Student: The target is a bacterial addiction module toxin of the HicA family: MIHHLKNTPVRKLIRALEQDGFQYRKRKGSQRVYRHPDGRRVVIHYYHAKDTLPPGTLKSFLDGTKWNIDDLKRLRLRRTS

The starting antibody Fv, numbered sequentially along each chain, is: VH: EVQLLESGGGLVQPGGSLRLSCAASGFTFDDYAMTWVRQAPGKGLEWVSSIYLFGLSIYYADSVKGRFTISRDNSKNTLYLQMNSLRAEDTAVYYCAKEKTDTSRAQYFDLWGRGTLVTVSS VL: DIQMTQSPSSLSASVGDRVTITCRASQSIRNYLNWYQQKPGKAPKLLIYAASKLQSGVPSRFSGSGSGTDFTLTISSLQPEDFATYYCQQSQYNPYTFGQGTKLEIK

Here is the predicted structure of the unmutated complex.
Amino acid sequence: MIHHLKNTPVRKLIRALEQDGFQYRKRKGSQRVYRHPDGRRVVIHYYHAKDTLPPGTLKSFLDGTKWNIDDLKRLRLRRTS
Amino acid sequence: EVQLLESGGGLVQPGGSLRLSCAASGFTFDDYAMTWVRQAPGKGLEWVSSIYLFGLSIYYADSVKGRFTISRDNSKNTLYLQMNSLRAEDTAVYYCAKEKTDTSRAQYFDLWGRGTLVTVSS
Amino acid sequence: DIQMTQSPSSLSASVGDRVTITCRASQSIRNYLNWYQQKPGKAPKLLIYAASKLQSGVPSRFSGSGSGTDFTLTISSLQPEDFATYYCQQSQYNPYTFGQGTKLEIK
Repeated sequence: MIHHLKNTPVRKLIRALEQDGFQYRKRKGSQRVYRHPDGRRVVIHYYHAKDTLPPGTLKSFLDGTKWNIDDLKRLRLRRTS
Repeated sequence: EVQLLESGGGLVQPGGSLRLSCAASGFTFDDYAMTWVRQAPGKGLEWVSSIYLFGLSIYYADSVKGRFTISRDNSKNTLYLQMNSLRAEDTAVYYCAKEKTDTSRAQYFDLWGRGTLVTVSS
Repeated sequence: DIQMTQSPSSLSASVGDRVTITCRASQSIRNYLNWYQQKPGKAPKLLIYAASKLQSGVPSRFSGSGSGTDFTLTISSLQPEDFATYYCQQSQYNPYTFGQGTKLEIK
């Protein structure tokens, strides 16, 4: 899981959040908060859209979204075949 | 072969502790959320706890919250359930299950282990 | 918590019969309803997910229908290997909840 996503630019992660129905709520410096109507909440930290997340931060992000591999394929963050 | 195999069940007195394990094989373990479901003798199925891919998002049934701890070791493809302060009503077969989601994010359990029996009795 | 009520609690039927088992949710769960089969001493086995989608490897005589609060599992032509207990399970709301089961016996 993590090895396939470690070089994913934050721009793609944000697109996937929006595709999954997360809504941007607020910003504190480089931190951005996204919330979903179903109660899910994630915080994503970056300065530039091309930035990537460190492995520990990426793990926290993924568990916060409750995405599994099926979701990653649906959201075009992982190849389906 | 794709399978889940629980172990660690047994007889324990009220107030005691047990640790259950679930060994996964034949699939990429860290791609899926994992769940414990239990079934008391002659009764139906009850969800106990779920843990997401990296062990940072965890949920418990109210009946076990504070007494049970779910964990996973992705390097060993193993799910755990630490059960403390056991009560007679915790007597059940404990199953581990793999969670899938469909295109609308509907959750379902597509793979189950064979179960391990926990008996809490004086 | 969402209460899931199955009907009937048990039934007997003959090989070749059409069997219908129902499941009712205490509030709308859209199509987030799964069906499992469990034989004595065995783990549950997934039959149907998302109300109507057939799991891979499950015979086509099994089908599911419904949405909202009322759901149906149908076995179009009962086979000897189909006697078991059947459970519905909702996945719209935490905690996930199961129906109390329907025991199917073959005459």

Tutor: All structures and effects on binding here are computed predictions, not measurements.

Student: Is heavy Phe54 to Glu likely to harm binding?

Tutor: Yes, likely very harmful. In CDR-H2, Phe54 rests against target Met1, Ile2, Lys59, Leu62 and Asp63. The mutant has no reliable placement, probably because a charge replaces a ring in a largely greasy patch.

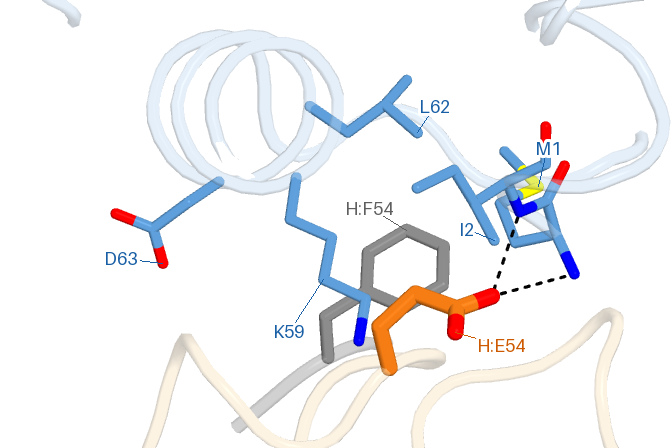
Heavy Phe54 to Glu near target Met1, Ile2, Lys59, Leu62 and Asp63, with the old side chain gray, the new one orange and target residues blue. Only one of the repeated predictions is pictured each time, with dashes for its possible hydrogen bonds; only those that persist from model to model count as bonds in the text.

Student: Is heavy Ser57 to Tyr worth making?

Tutor: Probably not; binding is predicted to fall. Ser57, also in CDR-H2, hydrogen-bonds to both the side chain and backbone of target Asp63. Tyr touches Asp63 and Gly64 but loses those bonds, and heavy Leu56 loses target Lys59. The ring seems too bulky.

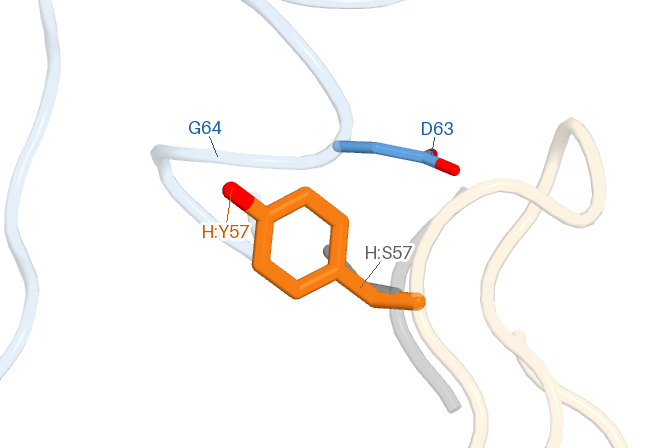
Heavy Ser57 to Tyr beside target Asp63 and Gly64.

Student: Is heavy Asp30 to Glu an improvement or a regression?

Tutor: Neither; predicted binding is on par with the baseline. Both acids only graze target Met1 from CDR-H1, so the extra length seems to matter little.

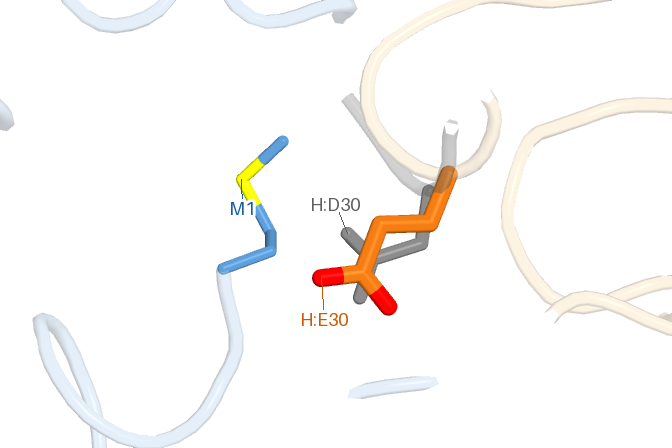
Heavy Asp30 to Glu near target Met1.

Student: True or false: heavy Leu56 to Ile strengthens binding.

Tutor: True, predicted binding improves, and this becomes the baseline. Both residues lie against target Lys59, Ser60 and Asp63, with a backbone hydrogen bond to Asp63. The contacts don't explain the gain, though Ile's branching near the backbone may steady CDR-H2.

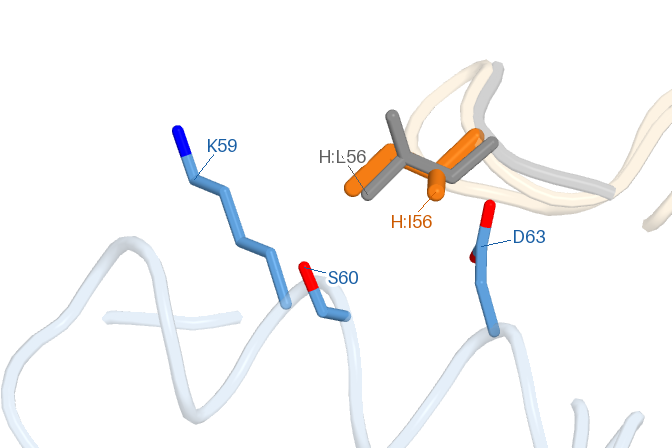
Heavy Leu56 to Ile beside target Lys59, Ser60 and Asp63.

Student: If we introduce heavy Asp31 to Asn, should the binder improve?

Tutor: No, expect no meaningful change. Either residue touches target Met1 and Ile69 from CDR-H1 and forms a backbone-to-backbone hydrogen bond with Ile69. The charge appears dispensable, but the baseline keeps Asp.

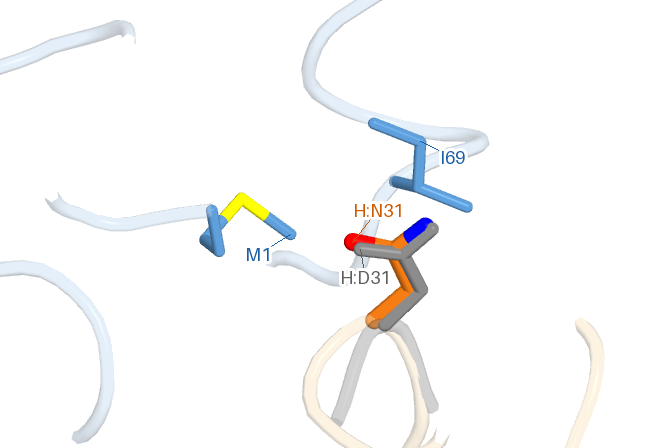
Heavy Asp31 to Asn beside target Met1 and Ile69.

Student: Does heavy Ser57 to Thr reduce affinity?

Tutor: No, it raises predicted affinity, and joins Ile56 in the baseline. Thr keeps a hydroxyl and both hydrogen bonds to target Asp63. No new contact appears; perhaps the added methyl firms up the loop without crowding it.

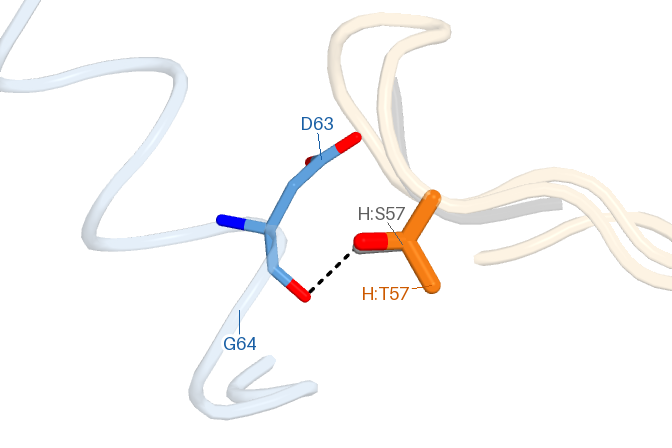
Heavy Ser57 to Thr beside target Asp63 and Gly64.

Student: Is heavy Tyr52 to Glu likely to be harmful?

Tutor: Yes, a large loss is predicted. This CDR-H2 ring lies against target Lys66, and the mutant finds no dependable binding position. Glu could in principle pair with lysine, but that apparently cannot replace the ring's broad surface.

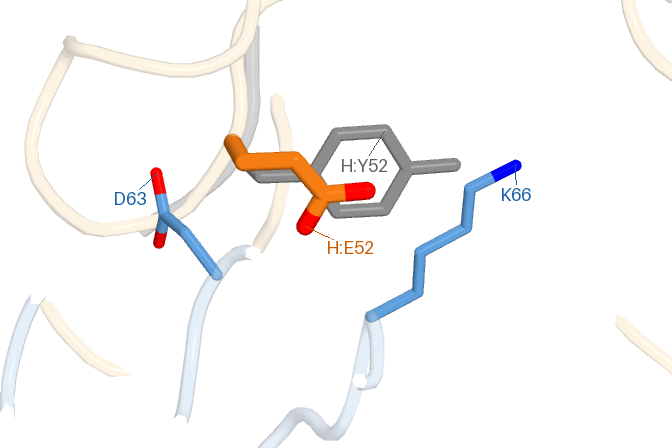
Heavy Tyr52 to Glu, laid onto the earlier design's pose, near target Asp63 and Lys66.

Student: What about heavy Tyr32 to Pro: is it worth it?

Tutor: Probably not; binding is predicted to fall sharply. Tyr32 meets target Ile69, while the mutant's placement is uncertain. Pro removes the aromatic surface and may also distort CDR-H1 next to heavy Asp31's backbone bond.

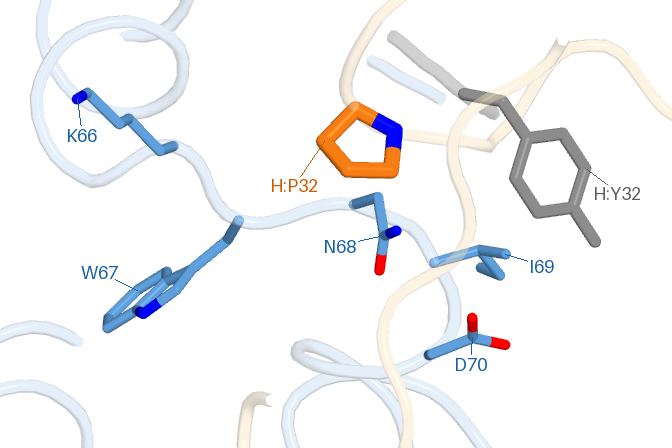
Heavy Tyr32 to Pro, laid onto the earlier design's pose, near target Lys66, Trp67, Asn68, Ile69 and Asp70.

Student: Does heavy Asp31 to Ala improve on the baseline or regress?

Tutor: It is a predicted regression. Ala keeps the contact and backbone bond with target Ile69 but no longer reaches Met1. Since Asn is tolerated, reach probably matters more than charge.

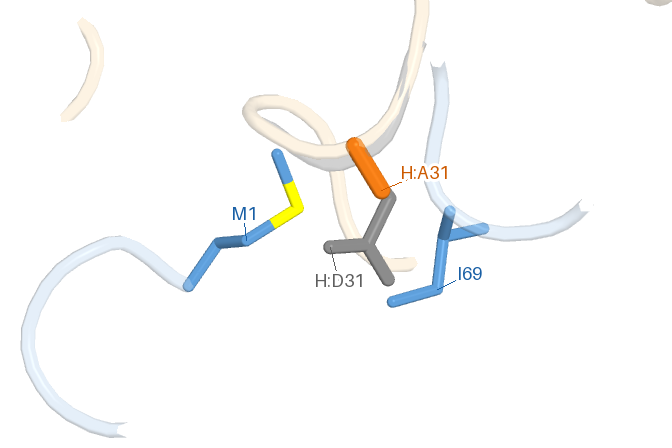
Heavy Asp31 to Ala near target Met1 and Ile69.

Student: True or false: heavy Thr57 to Arg strengthens binding.

Tutor: False; predicted binding gets much weaker. Arg keeps the hydrogen bonds to target Asp63 and adds a salt bridge, while heavy Asp31 gains a bond to target Met1's backbone. But Arg also presses against the positive target Lys66. Repulsion may contribute, and the Tyr mutant suggests bulk is unwelcome too.

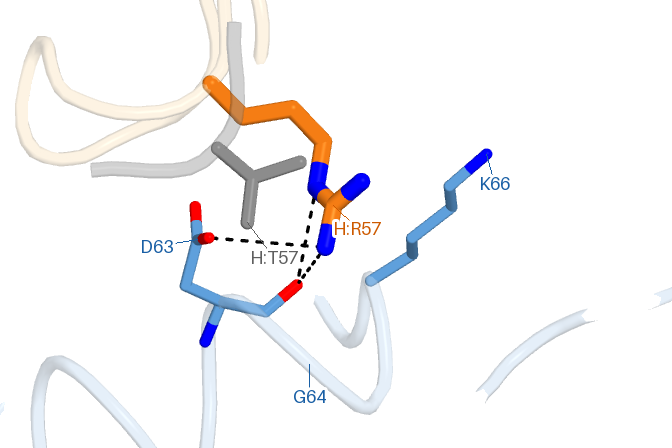
Heavy Thr57 to Arg beside target Asp63, Gly64 and Lys66.

Student: Should we expect heavy Tyr52 to Leu to improve the binder?

Tutor: No, expect a steep decline. As with Glu, no convincing complex emerges. Hydrophobicity alone seems insufficient, which suggests that Tyr's flat ring suits the long side chain of target Lys66.

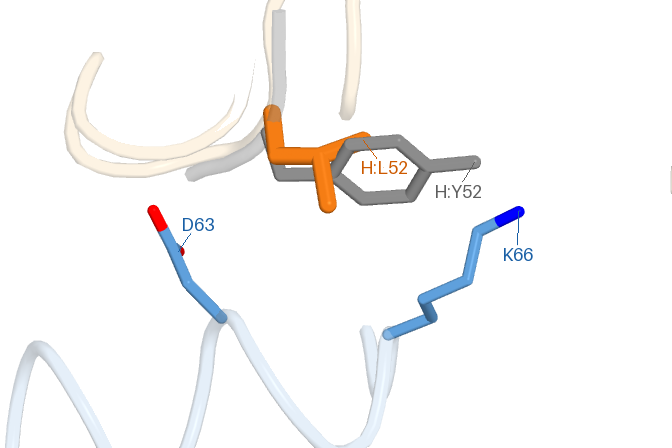
Heavy Tyr52 to Leu, laid onto the earlier design's pose, near target Asp63 and Lys66.

Student: Does heavy Leu53 to Arg reduce affinity?

Tutor: Yes, predicted affinity drops greatly. Leu53 touches target Asn68 and bonds through its backbone to Asp63; Arg keeps only that bond. The binder shifts, and heavy Tyr52 and Thr57 gain contacts around target Asp63 and Gly64, but heavy Asp31 loses target Met1 and Ile69. The longer side chain may push CDR-H1 away.

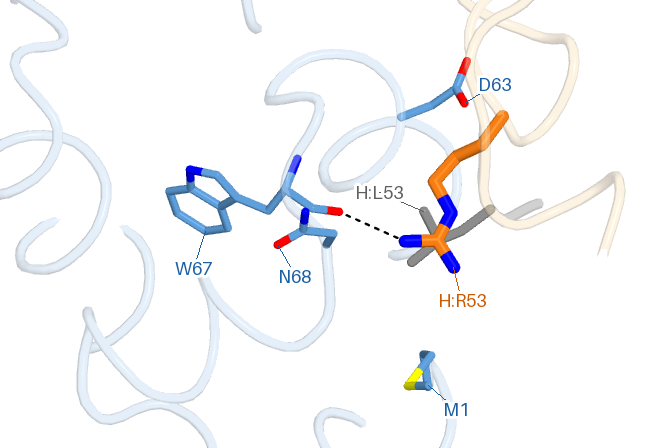
Heavy Leu53 to Arg near target Met1, Asp63, Trp67 and Asn68.

Student: Is heavy Leu53 to Tyr likely to hurt binding?

Tutor: Yes, likely harmful, though less so than Arg. Tyr trades target Asn68 for Met1, Leu62, Lys66 and Trp67, hydrogen-bonding to the backbones of the last two. Heavy Tyr52 and Thr101 gain contacts too. Yet heavy Asp31 again loses its hold, suggesting that larger residues here cost CDR-H1 its footing.

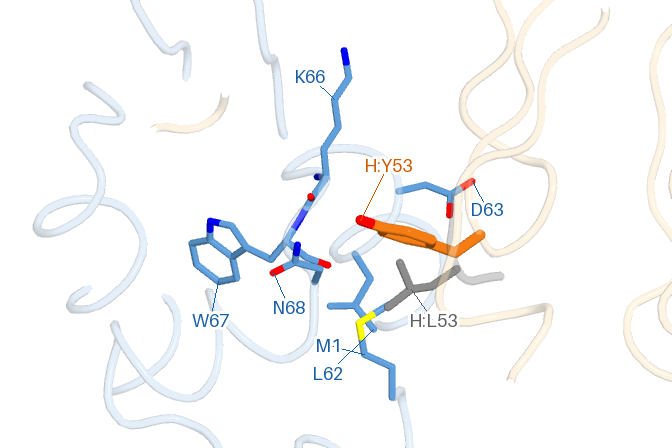
Heavy Leu53 to Tyr near target Met1, Leu62, Asp63, Lys66, Trp67 and Asn68.

Student: Would heavy Arg105 to Trp be worthwhile?

Tutor: Probably not; a large fall in binding is predicted. In CDR-H3, Arg105 forms a salt bridge with target Asp71, despite the nearby positive Arg40 and Arg74. The mutant cannot be placed with confidence. Losing the bridge, or adding rigid bulk, may outweigh any relief from repulsion.

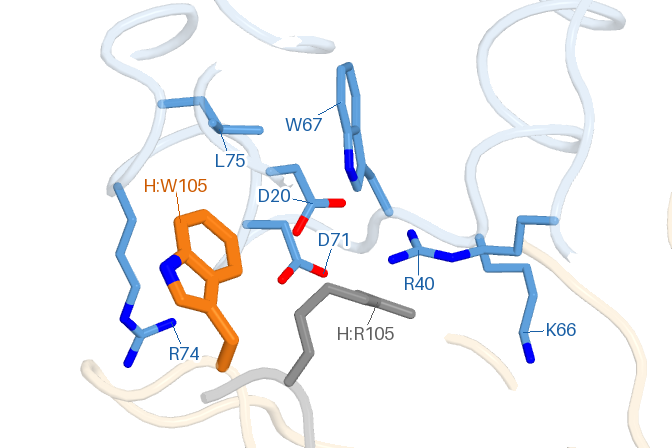
Heavy Arg105 to Trp near target Asp20, Arg40, Lys66, Trp67, Asp71, Arg74 and Leu75.

Student: Is heavy Phe54 to Gln a step forward or back?

Tutor: A large step back in predicted binding, with no trustworthy docking arrangement. Gln is neutral, so Glu's charge is probably not the whole problem. Both remove the ring from target Met1, Ile2 and Leu62.

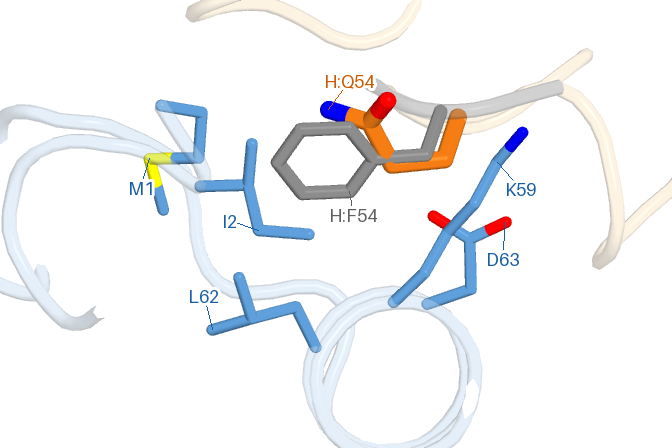
Heavy Phe54 to Gln near target Met1, Ile2, Lys59, Leu62 and Asp63.

Student: True or false: light Arg30 to Tyr strengthens binding.

Tutor: False; predicted binding gets weaker. Neither residue makes lasting contact with the target from CDR-L1, so the contacts leave this loss unexplained.

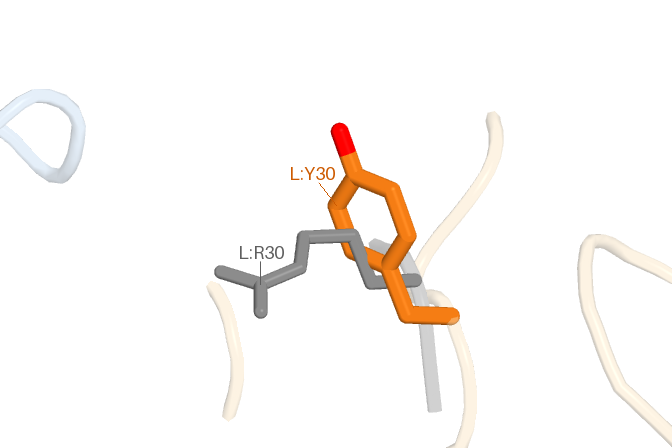
Light Arg30 to Tyr, with no target residue close enough to be drawn.

Student: Which design comes out best?

Tutor: The one carrying heavy Leu56 to Ile and heavy Ser57 to Thr. Its interface is confidently modelled, and it is predicted to bind better than the start: VH: EVQLLESGGGLVQPGGSLRLSCAASGFTFDDYAMTWVRQAPGKGLEWVSSIYLFGITIYYADSVKGRFTISRDNSKNTLYLQMNSLRAEDTAVYYCAKEKTDTSRAQYFDLWGRGTLVTVSS VL: DIQMTQSPSSLSASVGDRVTITCRASQSIRNYLNWYQQKPGKAPKLLIYAASKLQSGVPSRFSGSGSGTDFTLTISSLQPEDFATYYCQQSQYNPYTFGQGTKLEIK

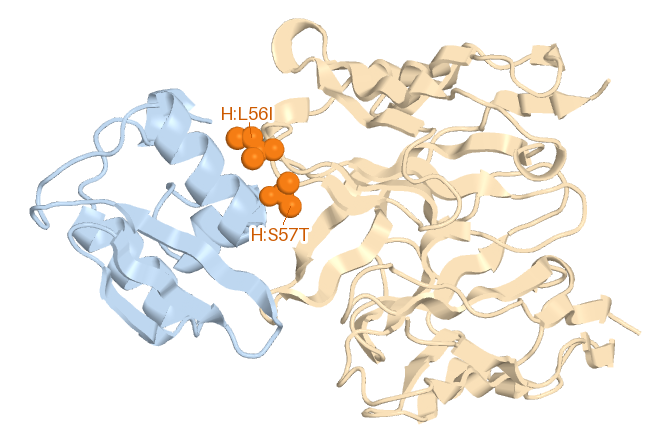
The whole final complex, with the target pale blue, the binder pale orange and side chains that differ from the start as orange spheres.

Student: What does this target want from a binder?

Tutor: The predictions favor a heavy-chain interface centered on CDR-H2, whose backbone from 53 to 57 hydrogen-bonds to target Asp63. They favor aromatic rings at heavy 54, against target Met1, Ile2 and Leu62, and at heavy 52, against target Lys66. Leu suits heavy 53, Ile suits 56, and 57 prefers a small hydroxyl residue, Thr above Ser.

In CDR-H1, they favor Asp or Asn at heavy 31 and keeping Tyr32, both against target Ile69. In CDR-H3, they favor keeping Arg105 paired with target Asp71. Heavy Tyr59, Lys100 and Thr101 also bond to target Lys66, Asp70 and Asn68 respectively, but are untested.

Avoid giving up those rings, putting Pro at heavy 32, shortening 31 or placing large residues at 53 or 57, where predicted binding falls even as new contacts appear.